The surface that the binder covers is a stretch of β-strands together with neighbouring loops and short helices, on a VOC family protein from Cytophagales. The binder is a nanobody of 122 residues. Every structure and every effect on binding described here is predicted by computer, and none is measured.

Target sequence: MVRIISYLTFSGNCKEAMTFYQKCLGGELQIQLVGESPGASALPHSIHRYVLQAELRNGSVEMMATDLVGDDGLKPGNTVSMMIFCKTKKEFNTYFKKLSTGGTIIQPAKKNFWGVWFGTLQDRYGNYWLLQFS

Starting nanobody sequence: EVQLVESGGGLVQPGGSLTLSCAASGFSISTNIMAWYRQAPGKKRELVAGILNKRIIFYADSVKGRFTISRDNAKNSVYLQMNSLRAEDTAVYYCAAFIVNPPLGTLRLDYWGQGTLVTVSS

The predicted pose of the binder on its target:
Amino acid sequence: MVRIISYLTFSGNCKEAMTFYQKCLGGELQIQLVGESPGASALPHSIHRYVLQAELRNGSVEMMATDLVGDDGLKPGNTVSMMIFCKTKKEFNTYFKKLSTGGTIIQPAKKNFWGVWFGTLQDRYGNYWLLQFS
Amino acid sequence: EVQLVESGGGLVQPGGSLTLSCAASGFSISTNIMAWYRQAPGKKRELVAGILNKRIIFYADSVKGRFTISRDNAKNSVYLQMNSLRAEDTAVYYCAAFIVNPPLGTLRLDYWGQGTLVTVSS
Repeated sequence: MVRIISYLTFSGNCKEAMTFYQKCLGGELQIQLVGESPGASALPHSIHRYVLQAELRNGSVEMMATDLVGDDGLKPGNTVSMMIFCKTKKEFNTYFKKLSTGGTIIQPAKKNFWGVWFGTLQDRYGNYWLLQFS
Repeated sequence: EVQLVESGGGLVQPGGSLTLSCAASGFSISTNIMAWYRQAPGKKRELVAGILNKRIIFYADSVKGRFTISRDNAKNSVYLQMNSLRAEDTAVYYCAAFIVNPPLGTLRLDYWGQGTLVTVSS
């Protein structure tokens, strides 16, 4: 079955970031460290703590992430945002408040011309979010 | 097909310098962990240096400050600059690739070169 999910890249703080998203969105977080891989014994202990893969699941929410970034490092951009279609206004308010903590609100959470609650933010890790409730 | 081809080994006097090269084909080195290992006669193969990216570079304690690992992504090649060489650095040097596949949750030491001999003697 074909699925598209968000796959995030961090530069050493993946565990911290995904733990933050778990606190914001709920769900089960599974983390596999480089040091837990079959090949890890051939690598020095100093890189064992990096996240090879993390996965956060909560119903239809699925996010994956890694610390393994290429030579050019992270090049954050503005062409992709994660969008959450909230089921209730309480969920919208809670997610917006939690995700924006330590970050920047770009468009305040408010009802738009079409009667839809909408807000946008950049979180403390530089990732962009759009939240909607109608 | 993945291949790693080392070059640049040879005979050098103590205190001298040497540059090893590893040309990779069949995969991109820029997103994988590349490393140099060495094996002296009668000894275990040991890590010398490795590189994931320019922020994550690691060295064996015995070579810190003397050896520098780098890579040229345009040439798909990894280098080991060896300075202030000592007799203890005499070994066959191997290029190795740890294929990193974060979406599949895997990191495996899958590929080795054939090795290049470095001899440090007066």

Residues are numbered sequentially along each chain, without an antibody numbering scheme. Each candidate is built on the best design so far, the current lead, and compared with it.

The first candidate carries p.Pro102Thr in CDR3. The starting nanobody cannot be placed reliably on the target, so the proline has no assignable partners. Grafting this replacement onto the current lead leaves its predicted grip about the same. The placement remains uncertain, and Pro102 stays.

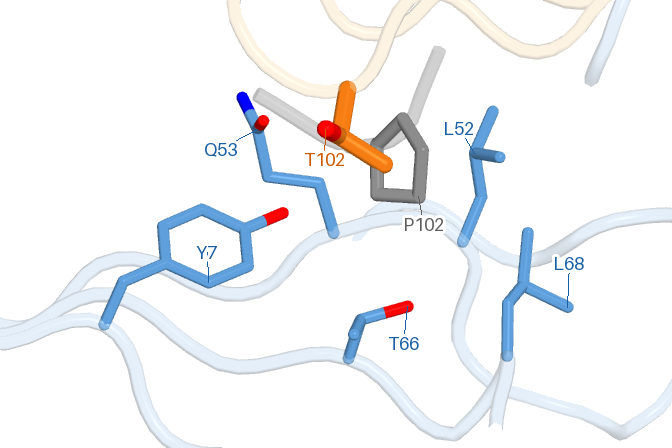
Replacement p.Pro102Thr, with the old side chain in gray, the new one in orange, and target Tyr7, Leu52, Gln53, Thr66 and Leu68 in blue. Only one of the repeated predictions is pictured each time, with dashes for its possible hydrogen bonds; some don't hold up in repeat predictions, and the text doesn't count them.

Next, p.Pro103Ile changes the adjacent proline, whose partners are likewise unknown. Against the target, this makes for a better predicted binder. The nanobody now adopts a defined position, with the backbone of Ile103 hydrogen bonded to target Gln53. Unlike proline, isoleucine has a backbone NH and leaves the chain freer to turn, either of which may help the loop meet the target strand. This candidate becomes the current lead.

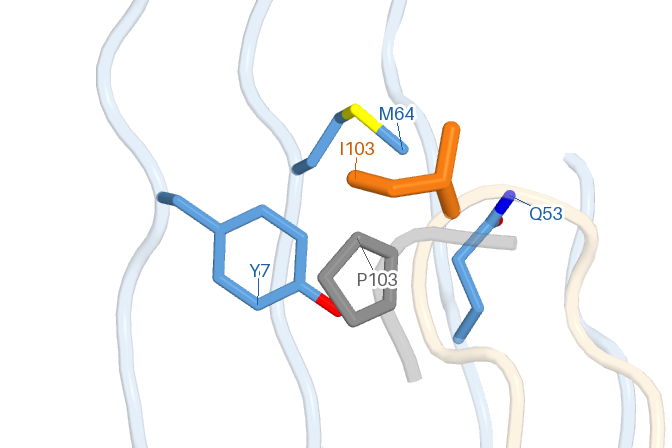
Replacement p.Pro103Ile beside target Tyr7, Gln53 and Met64.

In CDR2, p.Asn53His alters an asparagine that hydrogen bonds to the backbone of target Val69. The variant's affinity is estimated to be far lower than that of the current lead. The complex loses its defined arrangement, perhaps because the bulkier ring cannot reproduce the bond made by the small amide. Asn53 is retained.

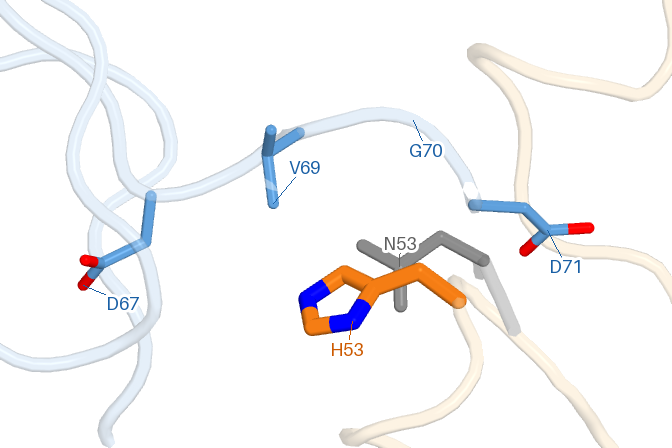
Replacement p.Asn53His with target Asp67, Val69, Gly70 and Asp71.

The replacement p.Phe98Trp enlarges a CDR3 ring that rests against target Ala42 and Leu43. Placed in the current lead, it shifts predicted binding favorably. Tryptophan keeps both partners and also reaches target Gly39, so the gain plausibly comes from covering more surface with a broad, flat ring. Elsewhere, binder Leu107 moves from target Gly39 to Val34, binder Ile33 leaves target Leu43, and binder Lys54 loses a backbone hydrogen bond to target Asp71. Trp98 joins Ile103 in the current lead.

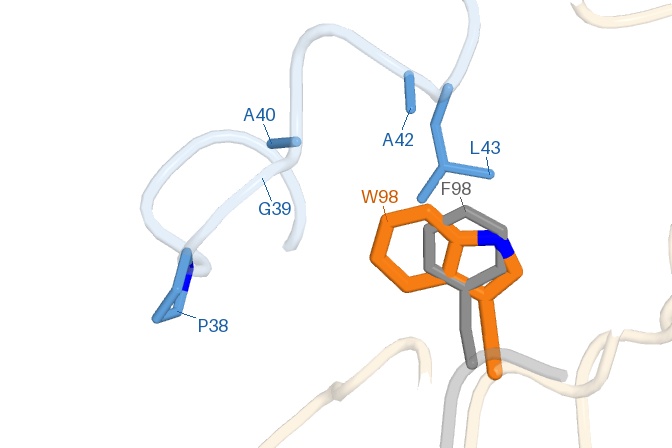
Replacement p.Phe98Trp with target Pro38, Gly39, Ala40, Ala42 and Leu43.

With p.Arg55Gly, CDR2 gives up a side chain that only grazes target Ser11 and Leu74. The variant underperforms the current lead in modelled binding. Glycine makes no lasting contact with the target. The arginine's light touch may matter, or glycine may make the loop too mobile; Arg55 stays.

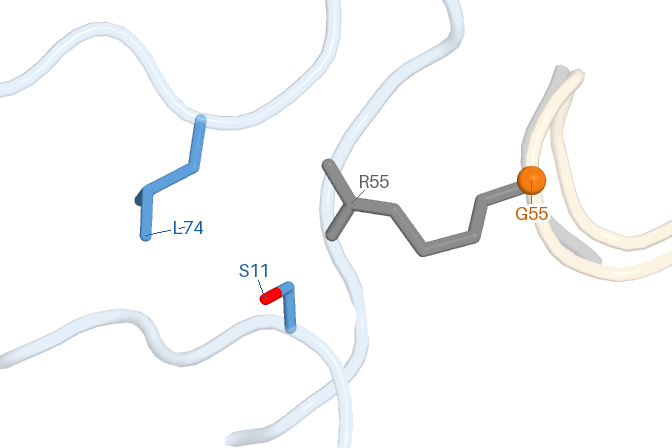
Replacement p.Arg55Gly near target Ser11 and Leu74.

The next candidate, p.Gly105Gln, adds a side chain where CDR3 brushes target Gln32, Leu52 and Gln53. Grafting it onto the current lead greatly loosens the predicted grip. No dependable arrangement of the complex remains, possibly because there is too little room for glutamine beside these strands. The candidate is set aside.

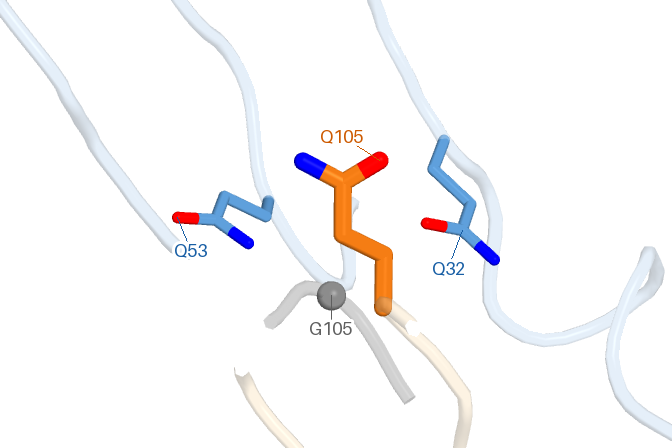
Replacement p.Gly105Gln beside target Gln32 and Gln53.

In p.Trp98Val, a small branched side chain takes the place of the ring lying on target Gly39, Ala42 and Leu43. This is expected to make for a far worse binder. The nanobody can no longer be positioned with confidence. Valine is nonpolar but probably too short to span the patch, and Trp98 is kept.

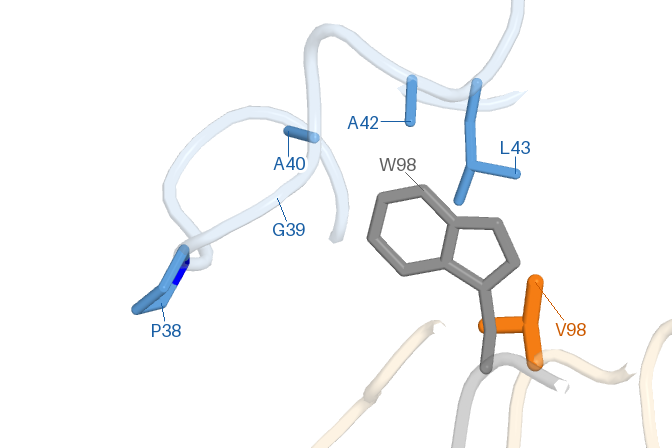
Replacement p.Trp98Val with target Pro38, Gly39, Ala40, Ala42 and Leu43.

The replacement p.Gly105Asn returns to the glycine that skims target Gln32, Leu52 and Gln53. The variant's affinity is estimated to be far below that of the current lead. Its position on the target is unresolved, as with glutamine, which suggests that an amide shorter by one carbon is still hard to accommodate. The current lead is unchanged.

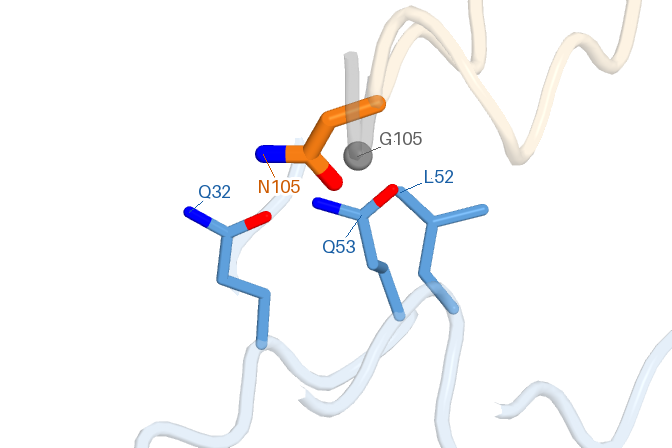
Replacement p.Gly105Asn beside target Gln32, Leu52 and Gln53.

Further along CDR3, p.Leu107Trp changes a leucine nestled against target Val34, Ser37 and Leu52. Placed in the current lead, it causes a large unfavorable shift in computed binding. The model gives no trustworthy placement from which to read contacts. A rigid double ring may overfill a space that suits leucine, and Leu107 stays.

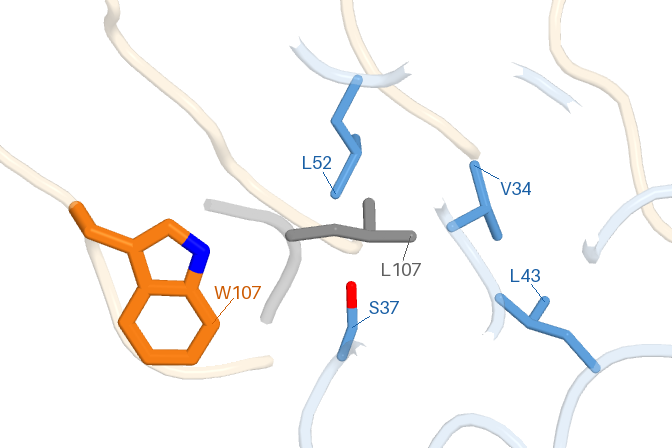
Replacement p.Leu107Trp, laid onto the earlier design's pose, with target Val34, Ser37, Leu43 and Leu52.

In CDR1, p.Thr31His alters a residue with no consistent target partner. The variant's predicted binding parallels that of the current lead. Histidine does lean on target Gly70, but this added contact apparently contributes little, and the replacement is not carried forward.

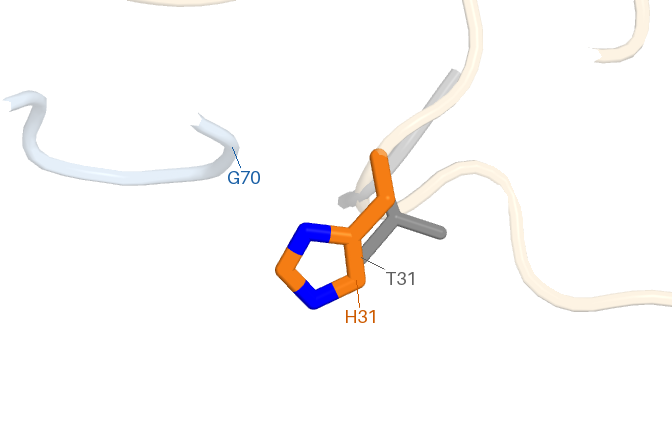
Replacement p.Thr31His near target Gly70.

The candidate p.Val100Pro changes a CDR3 valine that sits against target Leu68. Grafting it onto the current lead sharply loosens the modelled grip. Proline still touches Leu68, and binder Lys54 regains its backbone hydrogen bond to target Asp71, so the contacts do not explain the loss. Strain in the loop backbone is one possibility. Val100 is retained.

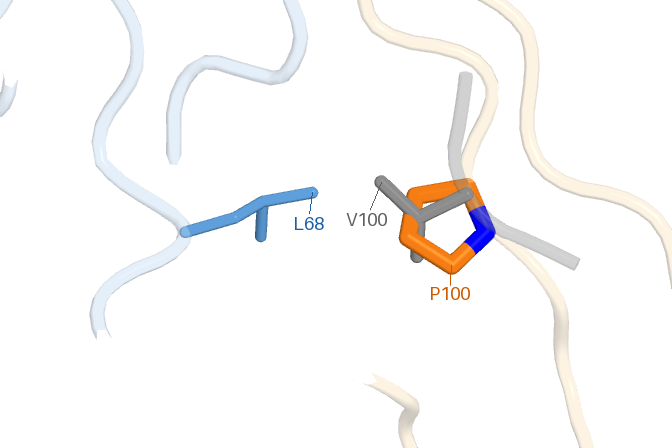
Replacement p.Val100Pro beside target Leu68.

Two replacements come together in the next candidate, p.Thr31Arg and p.Asn53Val. The threonine has no steady partner, while the asparagine bonds to the backbone of target Val69. Against the target, the pair makes for a much worse predicted binder. Arg31 hydrogen bonds to the backbone of target Leu68, Val53 merely rests on target Val69, and the backbone bond from binder Lys54 to target Asp71 returns. Losing the asparagine's bond is a plausible cause, consistent with p.Asn53His, but neither replacement is tested alone. Both are dropped.

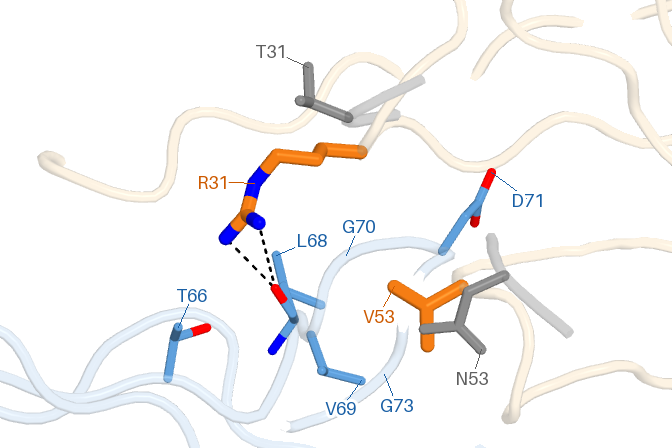
Replacements p.Thr31Arg and p.Asn53Val with target Thr66, Leu68, Val69, Gly70, Asp71 and Gly73.

With p.Trp98Asn, a small polar group succeeds the ring that covers target Gly39, Ala42 and Leu43. The variant's affinity is estimated to be much lower than that of the current lead. No reliable binding geometry emerges, and Trp98 remains. Taken together, the phenylalanine, tryptophan, valine and asparagine results suggest that this patch needs a large aromatic surface.

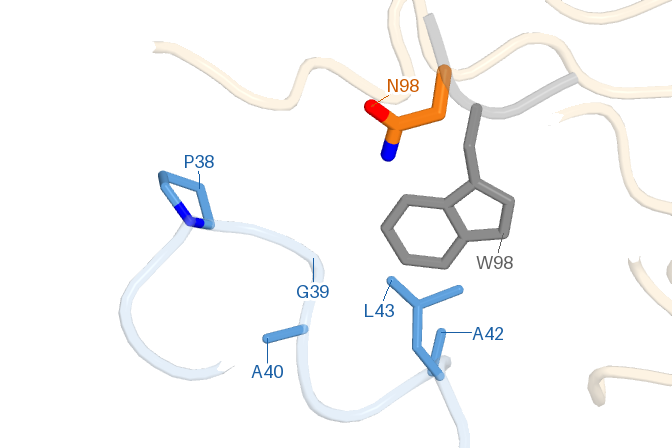
Replacement p.Trp98Asn with target Pro38, Gly39, Ala40, Ala42 and Leu43.

The replacement p.Gly105Thr puts a branched side chain at the position that lightly touches target Gln32, Leu52 and Gln53. In the current lead, it shifts predicted binding unfavorably. Threonine hydrogen bonds to target Gln32 through both backbone and side chain and presses on target Gln53, but binder Ile103 loses its backbone bond to that same Gln53. The branch may push the loop out of position, costing more than the new contacts repay. The candidate is set aside.

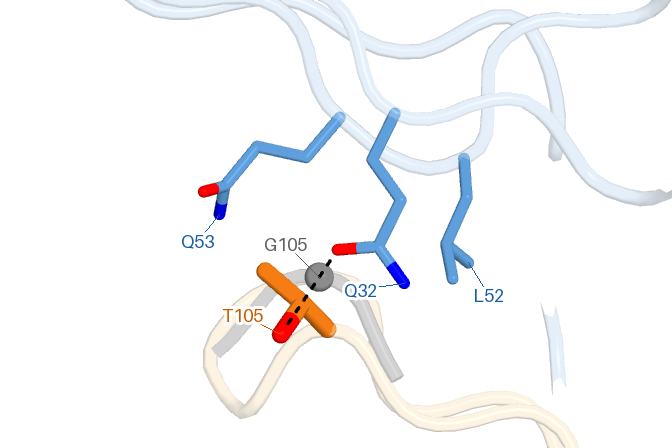
Replacement p.Gly105Thr beside target Gln32, Leu52 and Gln53.

Another candidate combines p.Pro102Thr with p.Gly105Ala. In the current lead, Pro102 makes backbone hydrogen bonds to target Tyr7 and Gln53, and Gly105 grazes target Gln32, Leu52 and Gln53. The variant outperforms the current lead in predicted binding, and both replacements are kept.

Thr102 preserves the backbone bonds and adds packing against target Thr66. Ala105 makes a backbone bond to target Gln32 and rests on Gln53. The Ile103 bond survives, although binder Leu107 loses contact with target Leu52. A methyl group may fit where larger side chains disturb the loop. The credit cannot be divided, however, because alanine is never tested alone and the neutral result for p.Pro102Thr comes from a design lacking Ile103 and Trp98.

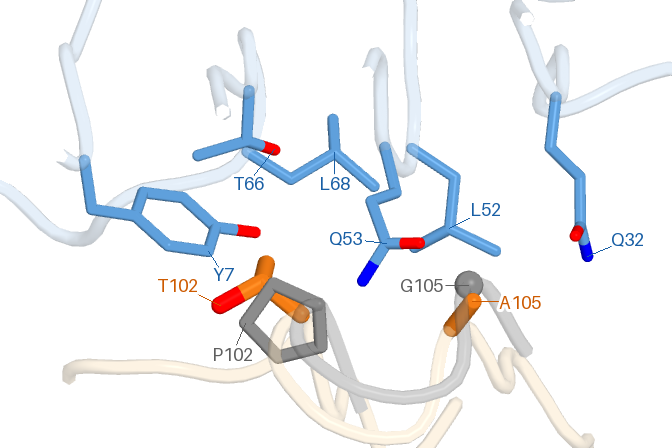
Replacements p.Pro102Thr and p.Gly105Ala with target Tyr7, Gln32, Leu52, Gln53, Thr66 and Leu68.

This candidate is the best design overall, carrying p.Phe98Trp, p.Pro102Thr, p.Pro103Ile and p.Gly105Ala, all in CDR3. Its predicted binding is far better than that of the starting nanobody, and its interface is modelled with moderate confidence.

Final nanobody sequence: EVQLVESGGGLVQPGGSLTLSCAASGFSISTNIMAWYRQAPGKKRELVAGILNKRIIFYADSVKGRFTISRDNAKNSVYLQMNSLRAEDTAVYYCAAWIVNTILATLRLDYWGQGTLVTVSS

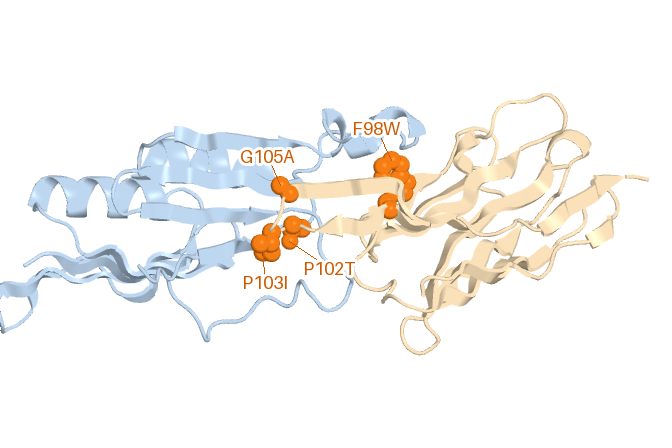
The whole final complex, with the target in pale blue, the binder in pale orange and the side chains that differ from the start as orange spheres.

Against this target, the predictions favor a CDR3 whose backbone hydrogen bonds to the strand residues Tyr7, Gln32 and Gln53. Binder Thr102, Ile103 and the small Ala105 supply these bonds while packing against target Thr66, Tyr7 and Gln53, respectively. Around them, the preferred side chains are a large aromatic at position 98, covering target Gly39, Ala42 and Leu43, and moderately sized aliphatic groups at positions 100, against target Leu68, and 107, against target Val34 and Ser37.

In CDR2, the predictions favor keeping Asn53 for its bond to the backbone of target Val69, and Arg55, which hydrogen bonds to target Ser11 in the final model. Untested positions complete the interface. Binder Leu52 lies on target Leu68 and Val69, and binder Ile56 on target Tyr50. Binder Tyr37, Leu47 and Phe58 cover the target segment from Ala42 to Ile47, and framework Arg71 forms a salt bridge with target Asp71.

The changes that the predictions disfavor in the binder are small side chains at 98, proline at 100 or 103, threonine or an amide at 105, tryptophan at 107, glycine at 55 and loss of the asparagine at 53. New contacts alone do not ensure better predicted binding, particularly when they come at the expense of an existing backbone hydrogen bond.